User: The target is an actinomycete response regulator transcription factor, possibly just one domain of it.

Target sequence: MSTHRIPVVVYDGDPLSRAGVIEFLEDRPDVVVLDEAGRSDADRAWSVGVVLVDVLDAGAVVRLRTLVADMGGRVVLVVGDLDEPQVEMVRGLGARSVVHLHHITPARLVKAVRSVFRGGGDSAVNMLSHLSAQARGSRRGRRESISAEAVPTERELEVLRLVSEGFDTREIAERLSLSERTVKGVLSDVMRRKHLRNRAHAVAFAVREGYI

Starting minibinder: VEEIIASLDGLSKDELYKAFMILIFQYKRFLRRIARGDDDDDDDDDDDPETAIAEFFRIFEYARSRIRQ

Modelled complex:
């Protein structure tokens, strides 16, 4: 059988994850996303796994480690905001590619899939080094704002980015070392000032403005 | 919902893909929170999970349809 396209399998069994990956890859001539029926042992032997990692808790790490090992490292992990311990957890998984949610495009996902299929691994190392430096640099803060009224404050941006990725107030408070009351106040203020009605609206706004 | 859909109209195709993927992450986290029984702590998320789910799917399908143009 002649293989013209790289077979991609979306793991976690989540219909939304599959739908997302399909939309990114559908028009790409050298990639095809396999359905559930195409997940035979033969498909595992040559396919590339894609996983949208929305939560990285201890249970997820165990499942992901097993999956990545079973795939021989032929996995692309799509990740969002990670703190420093979480970057180390991802490093320990052994996936050949990691793509950050805020930089993801169809072209970048296809490139990651091709690289993983050919056995490349340097992209994961480079991305994890970048994410580690970013996590350590969270204390730098943004020193200055040219226009405070027209641009959200640094704290508002931090909260907005996390809200956009679906973090709840408790998670945001823990991540930023703030009280939940403070987080709720910051969120309420920015949403009202920017006329944002809910979290999905915040995504459209943040993407349009380049904050994520 | 209509205001959110209008905001998506302002995005380039690459921005729509990013927003689409971020919305997927947001919704997956929302579903995990509901499954654990944790209520959202009075964010702008309203009370009724079924209404929130329906609104999310309208926004999701709109973004998806724009991507497929």

How does this 69-residue design sit?

Reply: All structures and outcomes here are computed, with no experimental measurement. The binder's second helix makes most of the contacts. Its M21, I22 and F25 meet a hydrophobic surface around target L101, while K28, R29 and R32 pair with acidic target residues. Helix 1 lies along target H201, A204 and R208, helix 3 touches target L16 and E23, and an aspartate-rich loop approaches target R199. This design begins as the current lead, against which variants are compared.

User: What do M21L, I22L and D41N do together?

Reply: They are predicted to be neutral. Binder L21 trades target L52 for G20, and L22 trades target S164 for E165, but both stay on target L101, plausibly because leucine preserves the hydrophobic character. In the loop, N41 loses a backbone hydrogen bond with target K184. The lead is unchanged.

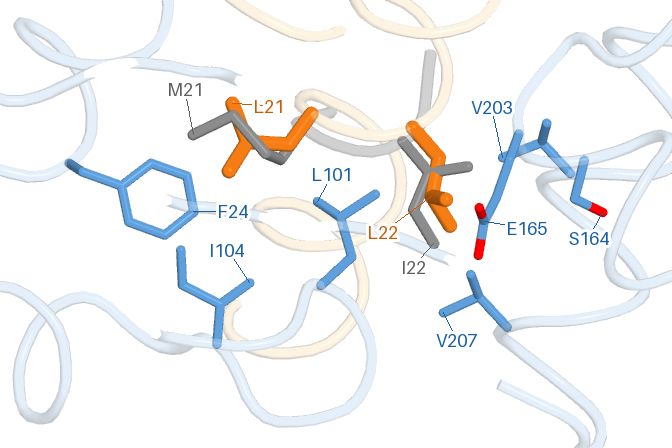
M21L and I22L near target F24, L101 and V203, with old side chains gray, new ones orange and target residues blue. Throughout, dashed lines are the polar contacts of just the one model drawn; the discussion ignores those that don't recur across predictions.

User: What about S7Y, R29K and D43Y?

Reply: This variant scores far below the current lead and is dropped. It has no reliable pose, so only the original contacts can be described. Binder S7 hydrogen-bonds to target H201, while R29 and D43 form salt bridges with target E171 and R199, respectively. Any of the three substitutions could be responsible.

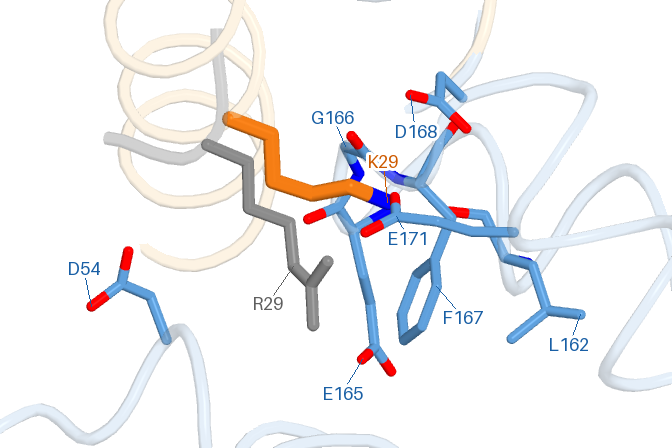
R29K, laid onto the earlier design's pose, near target D54, F167 and E171.

User: And R29I alone?

Reply: It is predicted to be strongly deleterious, with no dependable placement. Besides pairing with target E171, binder R29 hydrogen-bonds to the backbone of target D54 and lies against V55, G166 and F167. Short, branched isoleucine offers neither charge nor side-chain hydrogen bonds, so the site probably needs a long polar group.

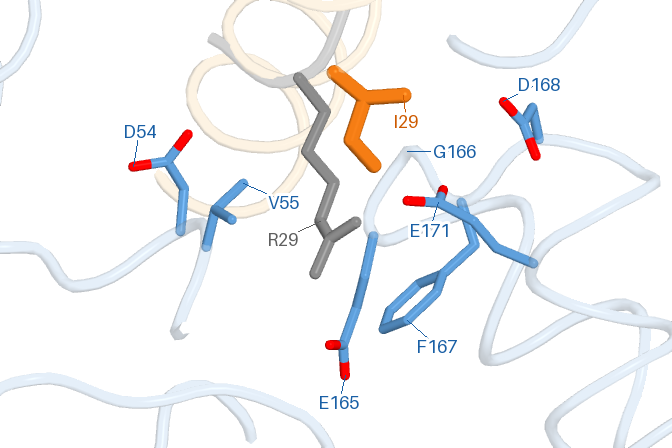
R29I, laid onto the earlier design's pose, near target D54, V55 and E171.

User: How does F20R fare?

Reply: It scores far below the current lead, and its binding mode is uncertain. Binder F20, on helix 2, touches only target E23, which might seem a good partner for arginine. The contacts don't explain the result.

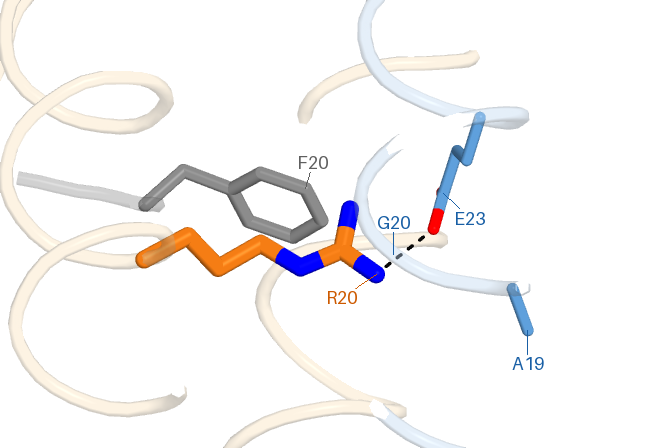
F20R beside target A19, G20 and E23.

User: What happens with K18V?

Reply: The substitution is predicted to be highly deleterious, leaving the pose unresolved. Binder K18 extends from helix 2 past target V207 and hydrogen-bonds to the backbones of target H102 and I212. Valine lacks both the reach and the amino group, which likely accounts for the loss.

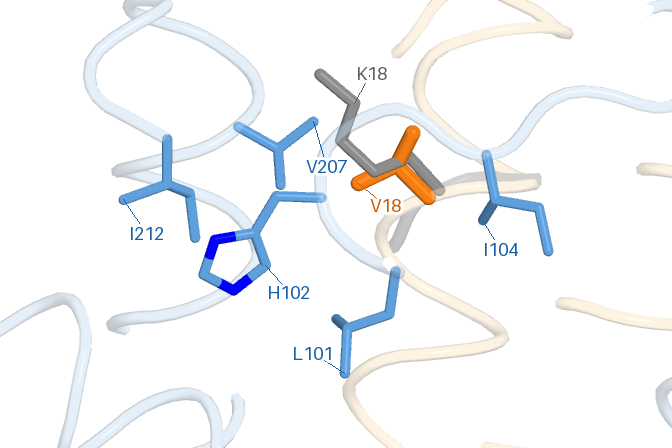
K18V near target H102, V207 and I212.

User: What does I22L do by itself?

Reply: It scores level with the current lead, so I22 stays. Leucine keeps target L101, S164, V203 and I212 and adds E165, while binder Q26 shifts a backbone hydrogen bond from target S164 to V163. This mostly nonpolar site seems to accept either isomer.

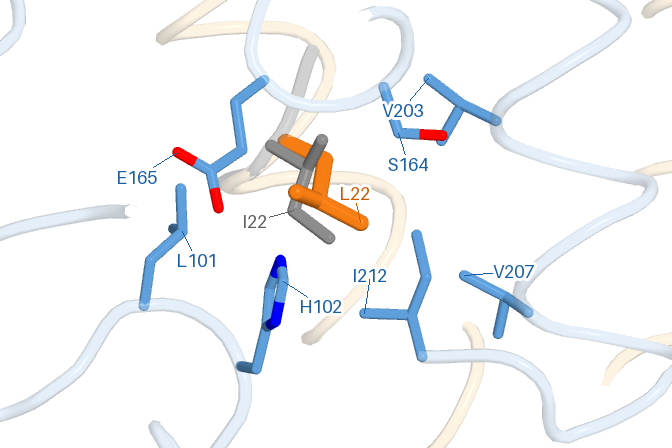
I22L among target L101, S164, V203 and I212.

User: And F25G?

Reply: It is predicted to be severely deleterious, and no convincing complex emerges. The ring of binder F25 rests on target L52, V53, D54, V78 and L101. Glycine would leave that space empty and may also destabilize helix 2.

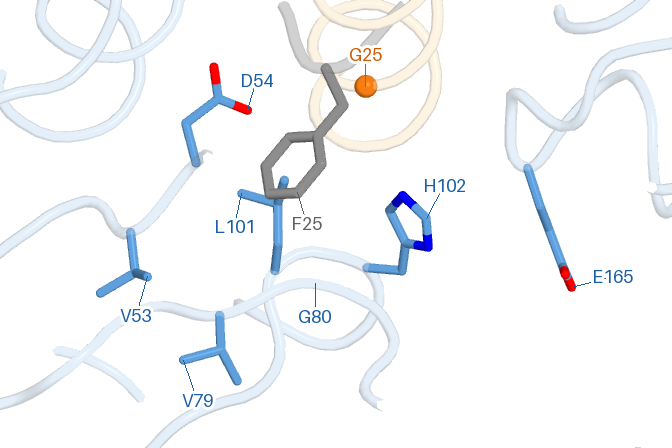
F25G near target V53, D54 and L101.

User: What about I22L, F25Y and D45N?

Reply: The combination scores far below the current lead, without a trustworthy pose. I22L is neutral alone, and binder D45 has no persistent target contact, so suspicion falls on F25Y. Its hydroxyl may fit poorly in a largely nonpolar site, but the variant doesn't isolate that effect.

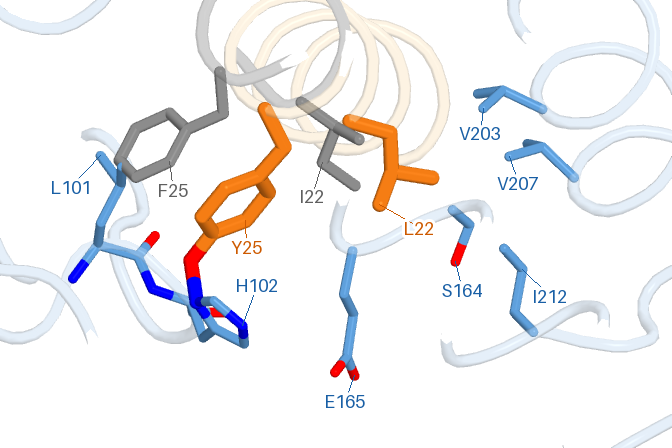
F25Y and I22L near target L101, E165 and V203.

User: What does S7E do?

Reply: It is predicted to be beneficial and becomes the current lead. On helix 1, serine makes a hydrogen bond to target H201 and a backbone one with R208. Glutamate instead lies against target H201, A204 and F205 and forms a salt bridge with R208. Its length and charge probably suit this helix face, with its nearby arginine. Elsewhere, binder R33 is no longer close to the similarly charged target R199.

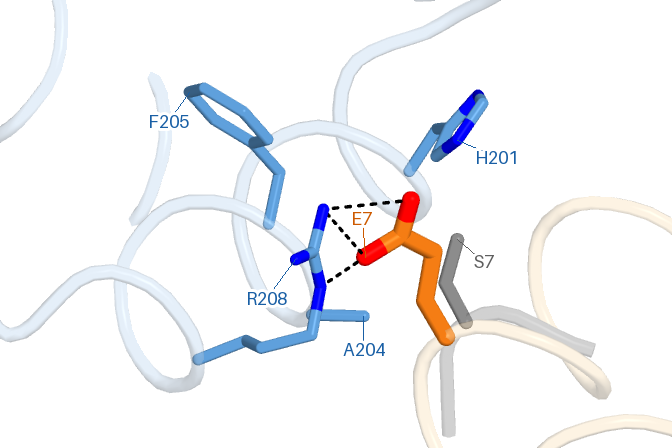
S7E beside target H201, A204, F205 and R208.

User: And adding I4V, E15Q and F56Y?

Reply: This variant scores above the S7E design and replaces it as the current lead. Binder V4 keeps isoleucine's contacts with target A200 and H201. Q15, on helix 2, still touches target V207 and adds a hydrogen bond to its backbone, which an amide can donate and a carboxylate cannot. On helix 3, Y56 gives up target L16 and only grazes A200. Binder E7 also gains a hydrogen bond to target H201. No single substitution can be credited.

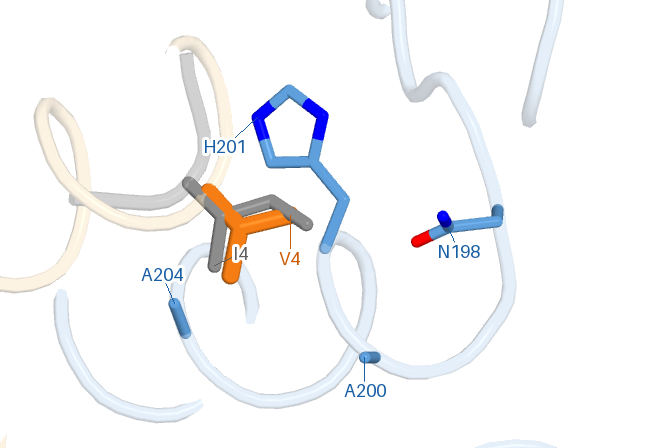
I4V near target A200, H201 and A204.

User: How does K18R compare?

Reply: It is predicted to be neutral, so lysine stays. Arginine rests against target H102 and I104, without lysine's backbone hydrogen bonds. Given the valine result, a long, basic side chain may matter more than those exact bonds.

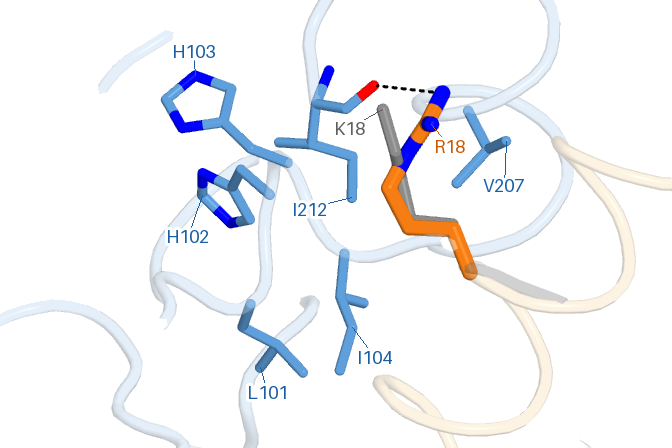
K18R near target H102, I104 and I212.

User: What about Y17R, I22L and F25M?

Reply: They score about the same as the current lead and are not kept. On helix 2, R17 leaves target P106, retains F24, bonds to the backbone of E23 and forms salt bridges with target E26 and D27. Binder L22 loses target S164, and M25 touches only target D54 and L101. Methionine may supply enough nonpolar bulk, or the new charge pairs may offset lost packing.

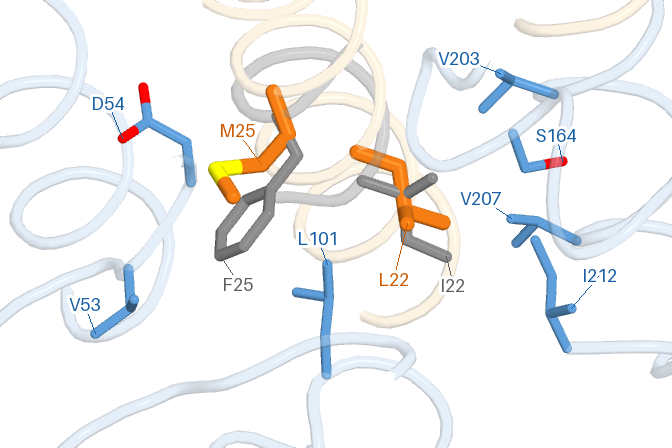
I22L and F25M near target D54, L101 and V203.

User: And Q15E, K18M and I24N?

Reply: Together they are predicted to be strongly deleterious, with no credible pose. Q15E removes the amide that bonds to target V207, K18M removes the amino group that bonds to target H102 and I212, and I24N puts a polar group where the binder meets target L16. A cost from K18M would fit a need for positive charge there, but the effects can't be separated.

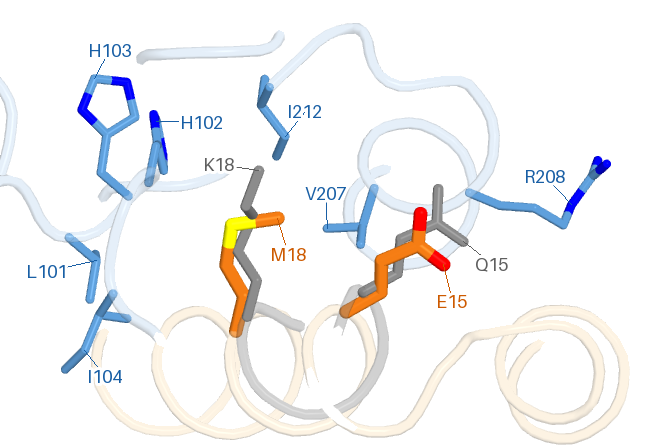
K18M and Q15E near target H102, V207 and I212.

User: What does M21L do alone?

Reply: It is predicted to be neutral, and M21 remains. Leucine retains target F24, L52, L101 and I104 and adds G20, suggesting that either hydrophobic side chain fills this site adequately.

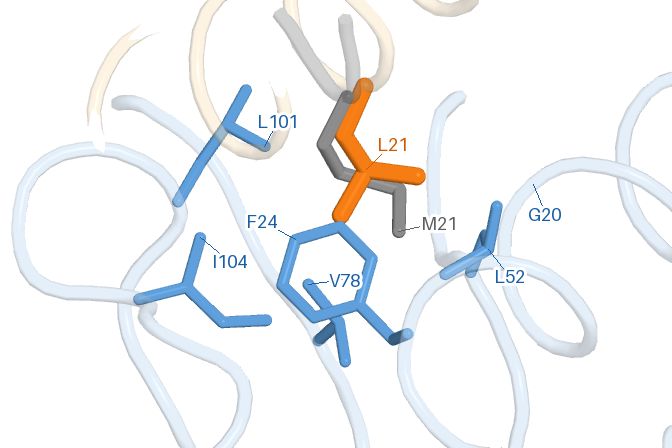
M21L among target F24, L52, L101 and I104.

User: How about V1M, Y17R and F25M?

Reply: The variant scores on a par with the current lead, which stands. Binder position 1 has no lasting target contact with either residue. R17 again swaps target P106 for salt bridges with target E26 and D27. M25 keeps target V53, D54 and L101 but misses L52 and V78, so it covers less of the site than phenylalanine.

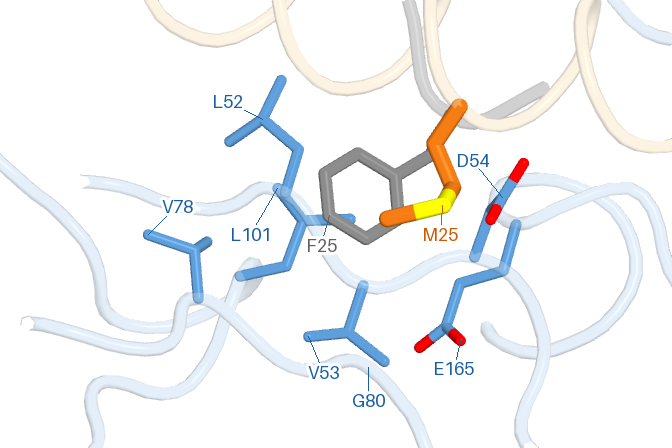
F25M near target L52, V53, D54 and L101.

User: And G10R, I22L and D44Y?

Reply: They are predicted to be neutral and are not carried forward. On helix 1, glycine only brushes target R208, whereas R10 lies against it, bringing like charges together. Binder L22 keeps isoleucine's partners. In the loop, Y44 exchanges a salt bridge with target R199 for contact with target L187 and S188. These gains and losses may cancel, or each may be small.

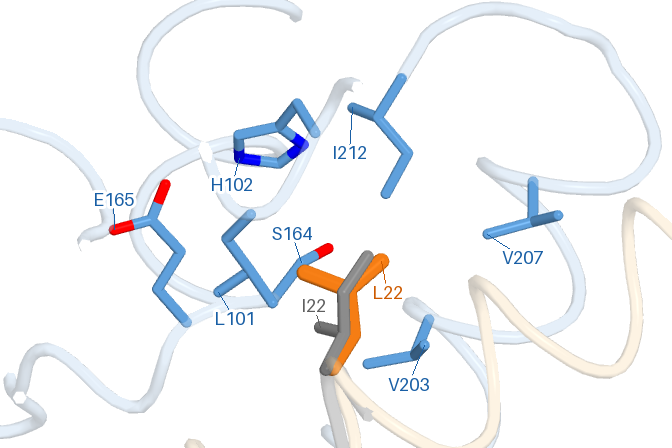
I22L near target L101, S164, V203 and I212.

User: What happens with F60L?

Reply: It scores about even with the current lead, so F60 stays. On helix 3, phenylalanine rests on target L16, which the smaller leucine hardly reaches. Binder K28 picks up contact with that residue, so the ring's contribution appears modest or replaceable.

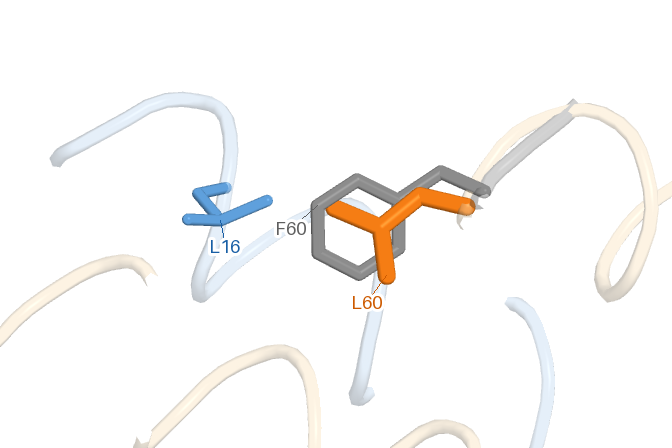
F60L beside target L16.

User: What about Y17R, K18R and D44Y?

Reply: The set is predicted to be neutral and leaves the lead in place. Binder R17 again pairs with target E26 and D27. R18 now touches target F24 and hydrogen-bonds to the backbones of target H102, I104 and I212, while Y44 trades its salt bridge with target R199 for contact with M191. More polar contacts do not necessarily raise predicted affinity, perhaps because they replace favorable contacts with water.

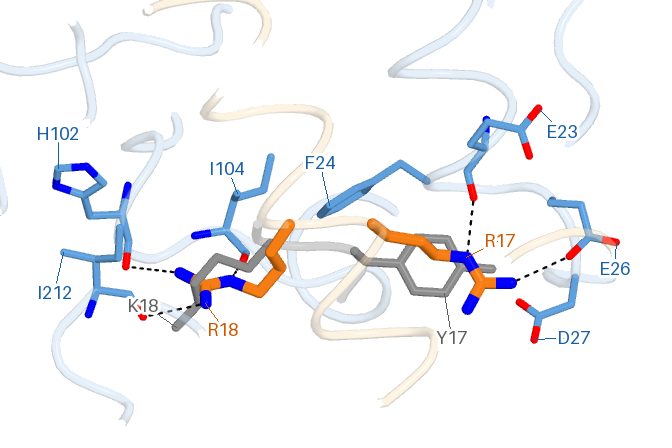
K18R and Y17R near target E26, D27, H102 and I212.

User: Which design is best overall?

Reply: The one carrying I4V, S7E, E15Q and F56Y. It scores far above the start, and its interface is predicted with confidence.

Final sequence: VEEVIAELDGLSKDQLYKAFMILIFQYKRFLRRIARGDDDDDDDDDDDPETAIAEYFRIFEYARSRIRQ

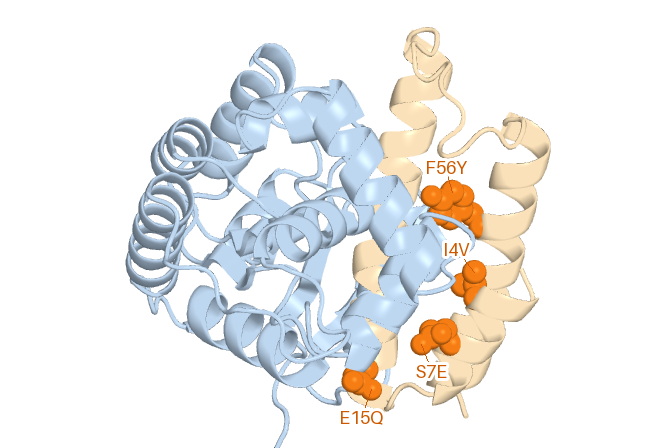
The whole final complex, with the target pale blue, the binder pale orange and side chains that differ from the start as orange spheres.

User: What does this target want from a binder?

Reply: The predictions favor a helix with a hydrophobic center and long polar side chains on either side. Around target L101, binder position 21 takes methionine or leucine, 22 takes isoleucine or leucine, and 25 suits phenylalanine, with methionine tolerated in combinations. Position 18 favors lysine or arginine near target H102, and 29 favors arginine near target E171. Phenylalanine at 20 also matters, for unclear reasons.

On helix 1, the predictions favor glutamate at 7, against target H201 to F205, although its salt bridge with R208 is absent from the final model. V4, Q15 and Y56 are supported only as a group. Positions 17, 44 and 60 appear more permissive.

The substitutions to avoid are K18V, F20R, F25G and R29I. F25Y, K18M, I24N, Q15E, R29K, S7Y and D43Y also call for caution, though they appear only in combinations predicted to be deleterious.